A series of nanobody variants against a DinB family protein

The target is a DinB family protein from Actinomycetes.

Target sequence: MAPDWNALLVDQLDWHWRHQLRARLDGLTDEEFFWEPVPDCWSVRPRGTGTTPVRAGSGDFTIDWSYPEPVPAPVTTIAWRTGHILVGVLGARSASHFGGPPVDYMTYAYPGTAAEALDRLDAAYARWVTGVRGLGEEGLAGRAATPRARTATSRWRRSYCTSAAR

Starting nanobody, numbered sequentially along the chain: EVQLVESGGGLVQPGRSLTLSCAASGFTVSSNYMGWYRQAPGKQRELVALISGSASTQADSVKGRFTISRDNAKNSIYLQMNSLRPEDTALYYCAKLKTPDPLLFKDEDIYWGQGTQVTVSS

Predicted starting complex, target first:
Amino acid sequence: MAPDWNALLVDQLDWHWRHQLRARLDGLTDEEFFWEPVPDCWSVRPRGTGTTPVRAGSGDFTIDWSYPEPVPAPVTTIAWRTGHILVGVLGARSASHFGGPPVDYMTYAYPGTAAEALDRLDAAYARWVTGVRGLGEEGLAGRAATPRARTATSRWRRSYCTSAAR
Amino acid sequence: EVQLVESGGGLVQPGRSLTLSCAASGFTVSSNYMGWYRQAPGKQRELVALISGSASTQADSVKGRFTISRDNAKNSIYLQMNSLRPEDTALYYCAKLKTPDPLLFKDEDIYWGQGTQVTVSS
């Protein structure tokens, strides 16, 4: 039987997620999650406390945003980047491609603690990986596996690794 | 081909109302983030209002005065502008955004209309 190339690629992506990205977040504290190394960071904040033109979210916390983006580009907190990944990277792609729960930047209930954020990140990643693995099975039935799942993971690594390595 | 055509601008007195329209073609407005932006002379283009499938928001400077809405049957968005002030004078643009997320957003992921001029003068 020929090897399932989608499964092999997904196993490599999952290994990188577990050992090179997610492991760096083990033990993340609220202080680290919200740490602002410079003034005017974009973050996730208690509702009513942000100053950017867009303050999105449905729960007790909102996410900072504007367009045009300020010059220079704002530094973002781990809280902000986690929200971006939950909604824009994993959530929207899972909903669009695999029928997962719909997510929207304007209505997402952003987590207010590191522990809740990590729990949600783990759940969102698990849904995404399951969907991508399912495409390989459908590819054996004549549908091609989608390369967009690999692109989303690569963009996530660049976003976190560049900022977190500071 | 994505096209956005704004209309409804004009010269109005302070305190009056005006409704801007944006007719879209080449895509479905209900499946996209849509927005109104404005640019006053010598200033950067700024967000006025944003609408998604389930929610909308307005900039603080226009909150309570401006309302964005969508008509899916006409594939159009609108900006209802009440209690207009001279500070609202600007060229108003309709925009289609793939995402409001700046890390995923690229200039190629936003489409602009040609703009419609609103002038509020006493």

All structures and outcomes described here come from computation rather than measurement.

1. The first mutation is T57V in CDR2, where the binder's threonine rests against target M106. In terms of predicted binding, T57V makes the binder far superior to the starting design, and the mutant becomes the running best. Valine keeps M106 and adds target V54, while binder Y33, Q44 and L103 gain contacts with target M106, P68 and I63, respectively. Exchanging a hydroxyl for a methyl group probably suits these nonpolar neighbours.

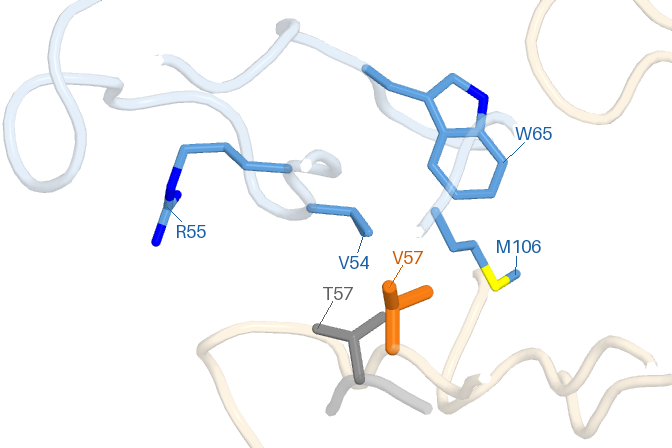
T57V beside target V54, R55, W65 and M106, with the old side chain in gray, the new one in orange and target residues in blue. Each close-up shows one of several predicted models, with close polar atoms joined by dashes; the discussion ignores those that don't recur across predictions.

2. A59F enlarges a CDR2 alanine that only grazes target P53 and V54. With A59F in place, the binder is predicted to underperform the running best, and alanine stays. The ring lies against target P53, V54 and Y67, but binder L47 shifts its packing from V54 to Y67 and loses its backbone hydrogen bond to Y67. Binder S52 also leaves target M106. The added bulk may disturb a better arrangement of its neighbours.

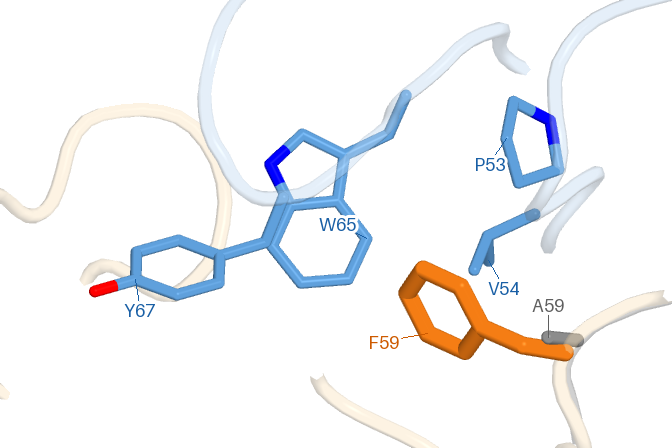
A59F with target P53, V54, W65 and Y67.

3. L50G/P100N removes a CDR2 leucine lying against target W65 and M106 and replaces a CDR3 proline that brushes target Y105. Upon this double mutation, the complex is expected to form more readily, and both changes are carried forward. G50 hardly reaches M106, and N100 remains marginal to Y105. Binder V57 gains target A56, while binder P102 stops packing against W65. The contacts do not readily explain the gain, and neither mutation can be credited alone.

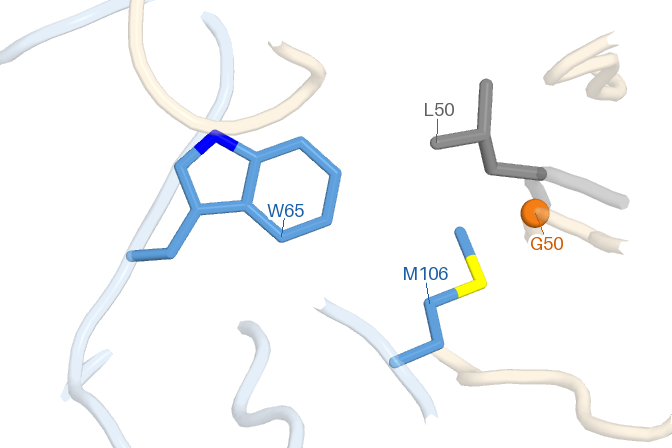
L50G with target W65 and M106.

4. G53S adds a small polar side chain in CDR2, where glycine makes only glancing contact with target D104. The G53S variant, set against the running best, is an equivalent binder in the prediction and is not retained. Serine engages D104 no more closely, which suggests that its hydroxyl finds no useful partner.

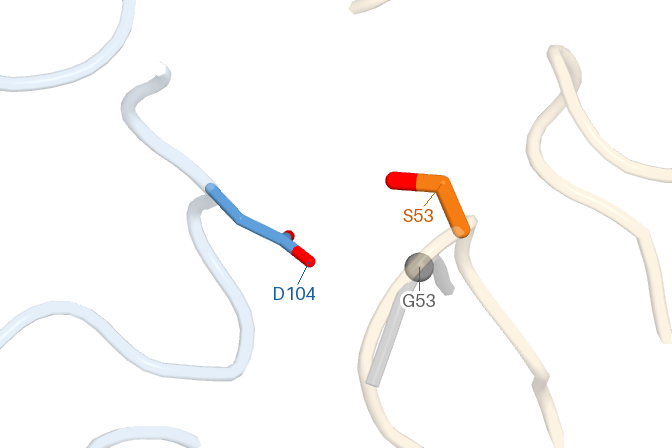
G53S with target D104.

5. L103I/F105Y alters two CDR3 residues. Binder L103 nestles among target I63, W65, W80, H84 and Y105, and binder F105 leans on target W65 and Y67. For computed binding, the pair leaves the binder on par with the running best, which stands. Both new side chains keep the same partners, as might be expected of conservative exchanges. Binder I110 gains target Y67, and binder L104 loses target H84. Hydrogen bonds from binder Y33 to the target Y105 backbone and from the binder P102 backbone to W65 disappear, so neither seems essential.

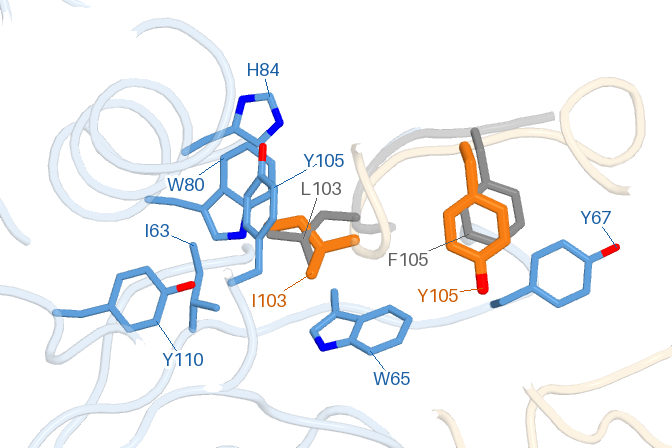
L103I/F105Y among target I63, W65, Y67, W80, H84 and Y105.

6. F105V removes the CDR3 ring that meets target W65 and Y67. With F105V in place, the modelled binder appears to match the running best, and phenylalanine is kept. Valine scarcely reaches Y67, but binder P102 now rests on W65 and binder I110 on Y67. These neighbours may compensate, or the ring may contribute little to begin with.

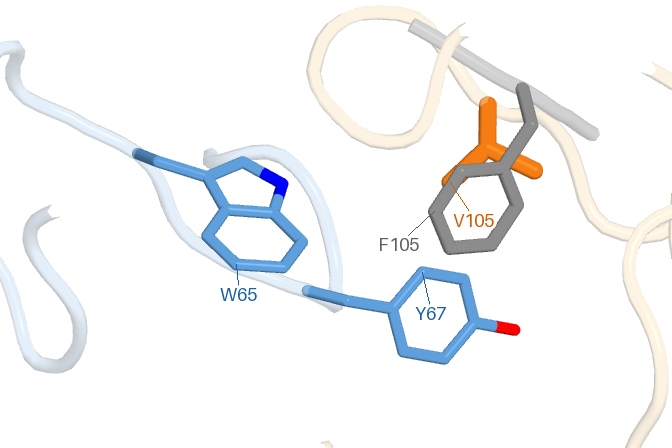
F105V with target W65 and Y67.

7. G50I returns a hydrophobic side chain to CDR2, where glycine only skims target M106. Upon G50I, the complex is predicted to form about as readily, so glycine remains. Isoleucine contacts target W65 and M106, and binder P102 also reaches M106. In exchange, binder S52, V57 and D101 lose packing against target M106, A56 and Y105, respectively. Gains and losses plausibly cancel, leaving no clear preference for a small residue here.

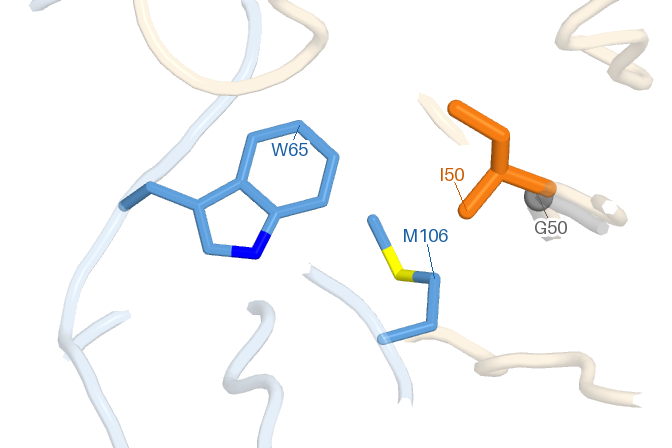
G50I with target W65 and M106.

8. Y33R replaces a CDR1 tyrosine that lies against target D104 and M106 and hydrogen bonds to the backbone of target Y105. Set against the running best, the Y33R variant is a weaker predicted binder and is dropped. Arginine contacts D104 and Y105 and hydrogen bonds to the latter, but gives up M106 and forms no salt bridge with D104. Despite some new packing elsewhere, binder D101 loses its hold on target H84 and Y105. A flexible cation seems a poor substitute for the rigid ring.

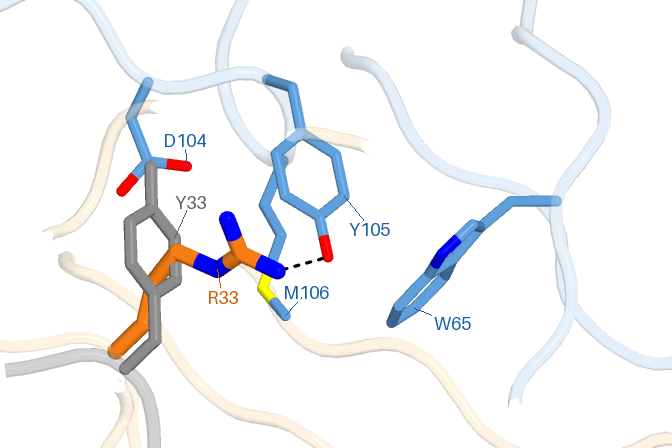
Y33R with target W65, D104, Y105 and M106.

9. Y33L puts an aliphatic residue in place of the same tyrosine, which spans target D104 to M106. In terms of predicted binding, Y33L makes the binder far inferior to the running best, and tyrosine stays. Leucine retains only M106, and its side chain cannot hydrogen bond. Binder D101 again parts from target H84 and Y105. Hydrophobicity alone appears insufficient, perhaps because tyrosine both covers this target loop and helps position CDR3.

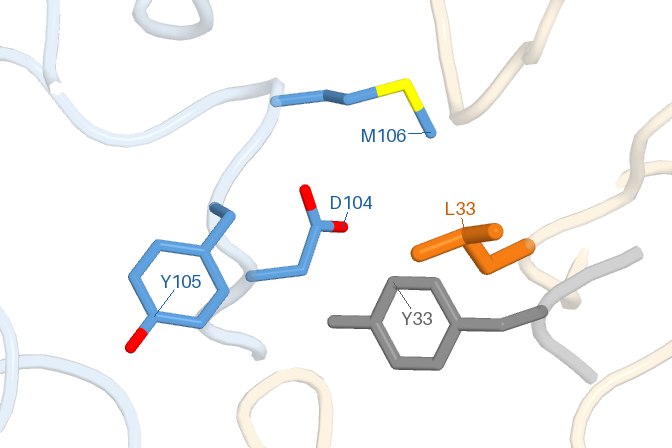
Y33L with target D104, Y105 and M106.

10. L104Y changes a CDR3 leucine that touches W80 and H84 on a target helix. With L104Y in place, the binder is expected to match the running best, which is unchanged. Tyrosine makes only slight contact with H84, and binder V57 loses target A56. Since the leucine's packing can be surrendered without evident cost, this position is probably a minor contributor.

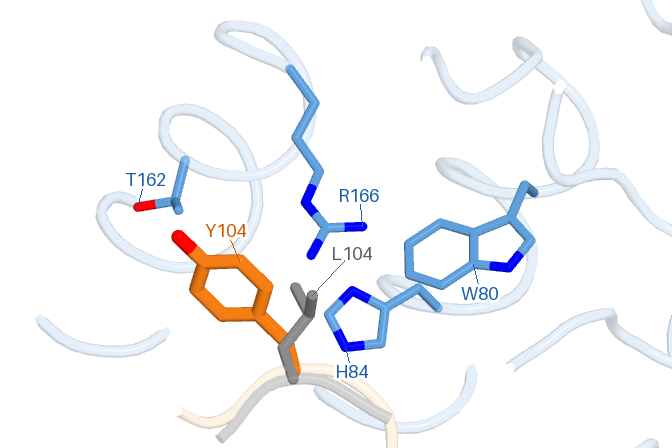
L104Y with target W80, H84, T162 and R166.

11. L103P/F105I replaces the CDR3 leucine held among target I63, W65, W80, H84 and Y105, together with the phenylalanine beside target W65 and Y67. Upon these mutations, the modelled complex forms far less readily, and the pair is discarded. Proline loses I63 and H84, and isoleucine just brushes Y67. Because F105V is tolerated with similar contacts, L103P is the likelier cause, although it is not tested alone. Proline reaches less far than leucine and also restricts the loop's backbone.

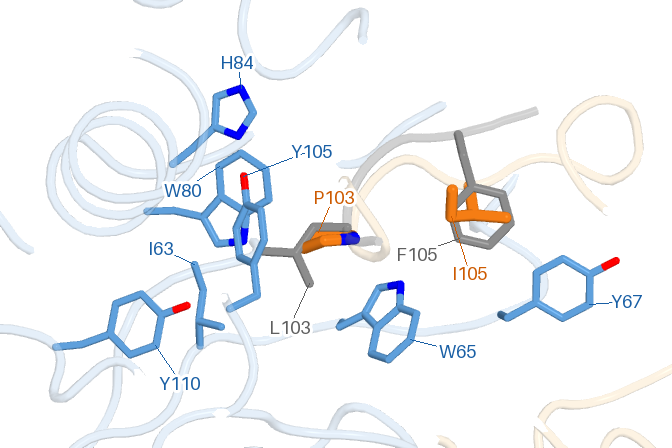
L103P/F105I among target I63, W65, Y67, W80, H84 and Y105.

12. P102N/D107K also alters CDR3. Binder P102 rests on target Y105 and makes a backbone hydrogen bond to target W65, while binder D107 hydrogen bonds to target Y67. Set against the running best, this variant is computed to be a far weaker binder and is not kept. N102 merely grazes target Y105 and R155, as K107 does Y67. Binder D101 loses target H84 and binder Y33 its bond to the Y105 backbone, although binder F105 and I110 add packing. Lost loop rigidity, the charge reversal or both could be responsible.

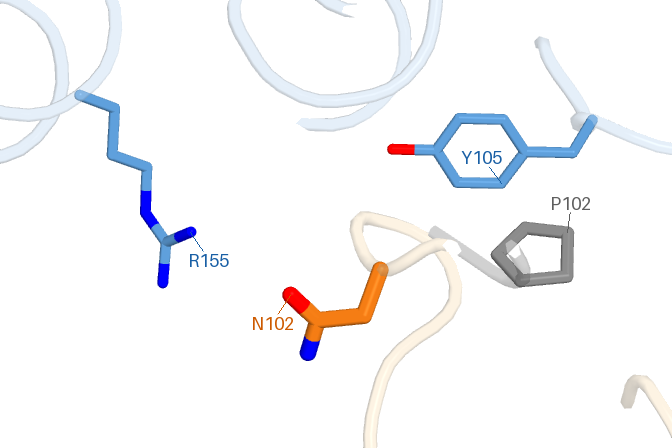
P102N with target Y105 and R155, the old binder laid onto the new pose.

13. S52R replaces a CDR2 serine that hydrogen bonds to target D104 and touches target M106. As far as predicted binding goes, S52R puts the binder on par with the running best, and serine is retained. Arginine has little contact with either residue, and the bond from binder Y33 to the target Y105 backbone is lost, along with some packing by binder V57 and D101. The contacts do not explain why these losses cost so little.

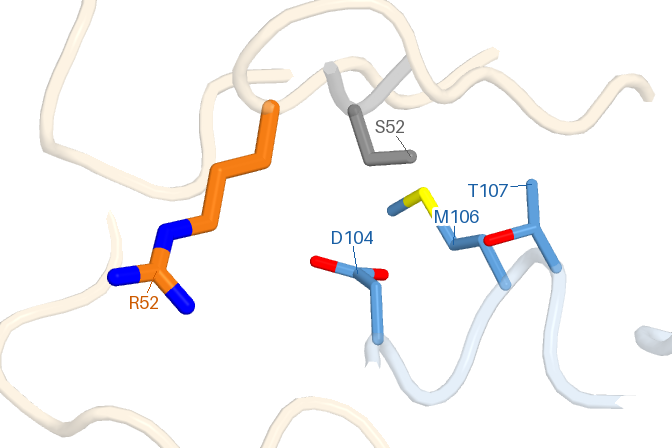
S52R with target D104, M106 and T107.

14. Y33M/S54Y changes the CDR1 tyrosine along target D104 to M106 and a CDR2 serine at the edge of target T107. With both in place, the binder is predicted to underperform the running best by a wide margin, and neither is adopted. Methionine contacts target D104, Y105 and M106 without the hydrogen bond, while Y54 stays marginal to T107. Binder D101 loses target H84 and Y105, as with the other Y33 replacements. That pattern points toward Y33M, though S54Y may contribute.

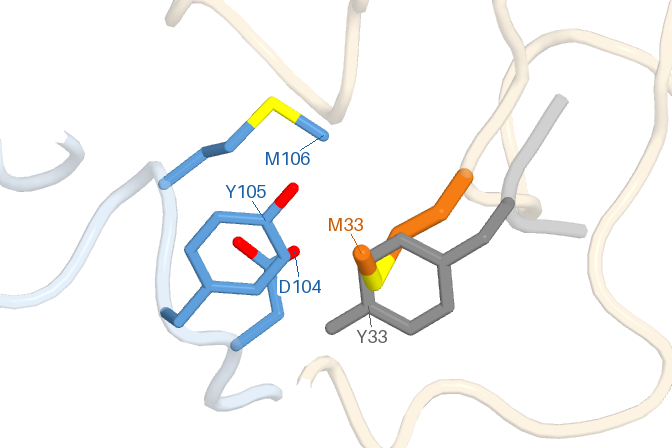
Y33M with target D104, Y105 and M106.

15. S52Y/A55Y introduces two aromatic rings into CDR2, where S52 hydrogen bonds to target D104 and both old residues touch target M106. Upon S52Y/A55Y, the complex is expected to form far less readily, and the running best stands. The mutant cannot be placed reliably on the target, so its contacts cannot be interpreted. Crowding between the two loops is one possible reason.

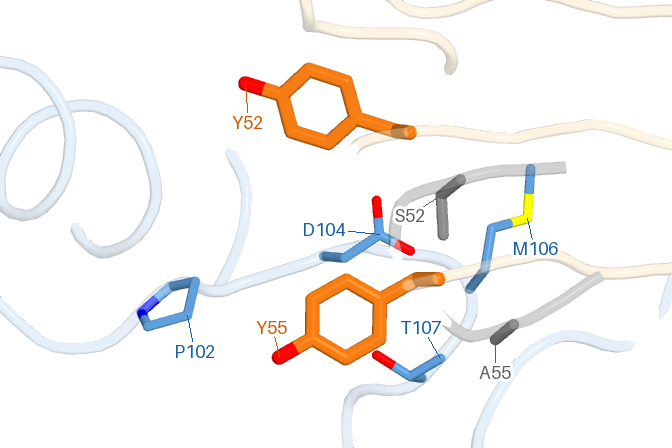
S52Y/A55Y with target P102, D104, M106 and T107.

16. G53Y places a large ring at the CDR2 glycine that skirts target D104. The G53Y variant, compared with the running best, is modelled as an equivalent binder and is not carried forward. Tyrosine only brushes target V103 and D104, and binder Y33 stops packing against D104. With serine and tyrosine both tolerated, position 53 probably points away from the interface.

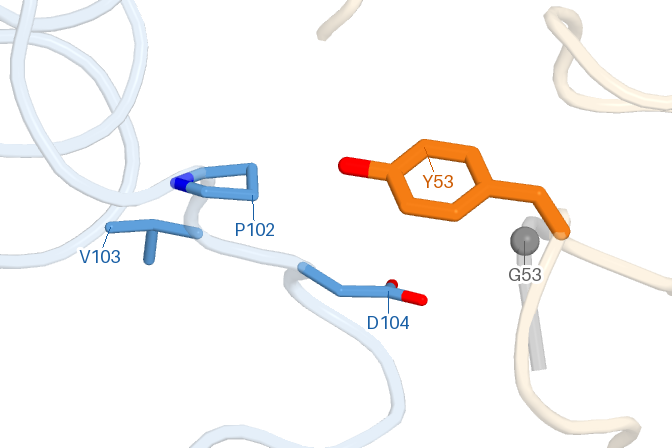
G53Y with target P102, V103 and D104.

17. A55G removes a CDR2 methyl group that sits against target M106. In terms of predicted binding, A55G makes the binder superior to the running best, and the mutant takes its place. Glycine has only light contact with target D104, M106 and T107, but neighbouring binder S54 gains a hydrogen bond to T107. Glycine's small size and backbone freedom may let the loop settle where that bond can form.

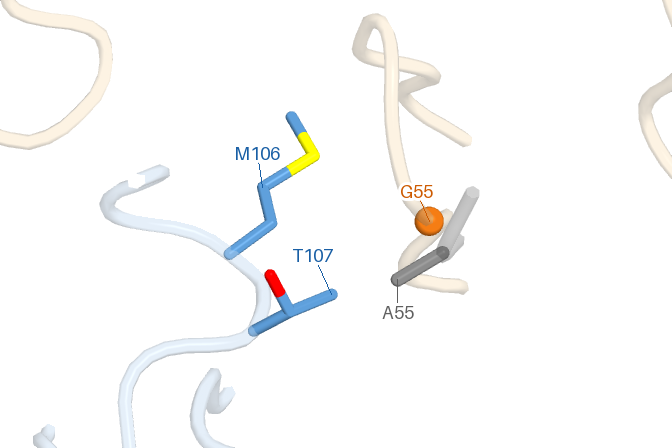
A55G with target M106 and T107.

18. S52Y/G55T replaces the CDR2 serine that engages target D104 and M106, along with the glycine lying lightly against those residues and target T107. With this pair in place, the modelled binder falls far short of the running best and is set aside. Y52 packs against D104 without the serine's hydrogen bond, and T55 against M106 and T107. Binder S54 loses its hydrogen bonds to D104 and T107, and binder Y33 its bond to the target Y105 backbone. Added bulk seems to disrupt a polar network, though the share of each mutation is unresolved.

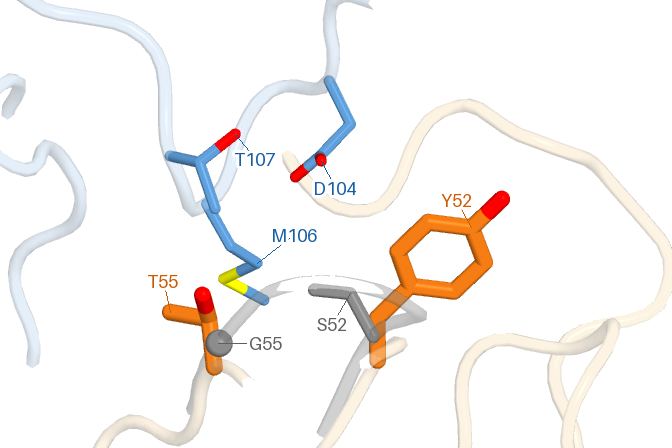
S52Y/G55T with target D104, M106 and T107.

The best design of the series is mutant 17, which carries L50G/A55G/T57V/P100N. It ranks far above the start in predicted binding, and its interface is modelled with confidence.

Final sequence: EVQLVESGGGLVQPGRSLTLSCAASGFTVSSNYMGWYRQAPGKQRELVAGISGSGSVQADSVKGRFTISRDNAKNSIYLQMNSLRPEDTALYYCAKLKTNDPLLFKDEDIYWGQGTQVTVSS

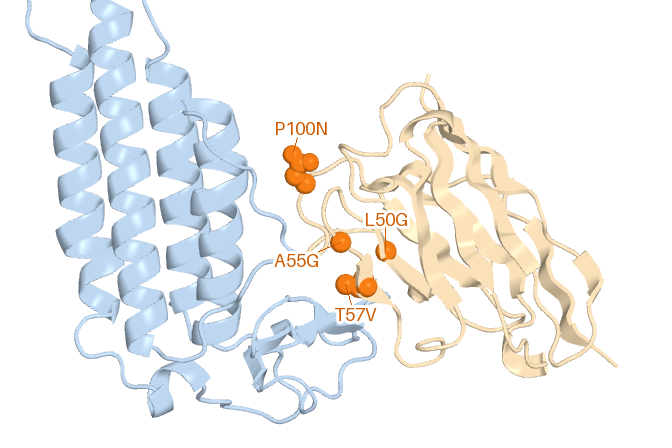
The whole final complex, with the target in pale blue, the binder in pale orange and the side chains that differ from the start as orange spheres.

The predictions favor a binder that meets the target's nonpolar surface around V54, I63, W65, W80 and M106 with well-fitted aliphatic side chains. Valine at binder position 57 gives the clearest single gain. Position 103 accepts leucine or isoleucine in a largely aromatic pocket. The framework completes the modelled interface, with binder Y37, L47 and W112 meeting target Y67 and binder D60 forming a salt bridge with target R55, although no mutant tests these residues.

Along the target loop from D104 to T107, the predictions favor tyrosine at binder position 33 and a compact CDR2, with glycine at 55 beside a hydrogen-bonding serine at 54. In CDR3 they favor keeping P102 and D107, which are tested only together. They also favor preserving the bond from binder D101 to target H84, since every mutant seen to lose it ranks lower. Binder positions 50, 53, 104 and 105 tolerate quite different side chains, and position 52 accepts arginine.

The changes to avoid, by these predictions, are replacement of binder Y33, a bulky ring at 59, tyrosine at 52 combined with a larger residue at 55, and probably proline at 103. Extra packing is not enough in itself, and appears to help only when the neighbouring interactions survive it.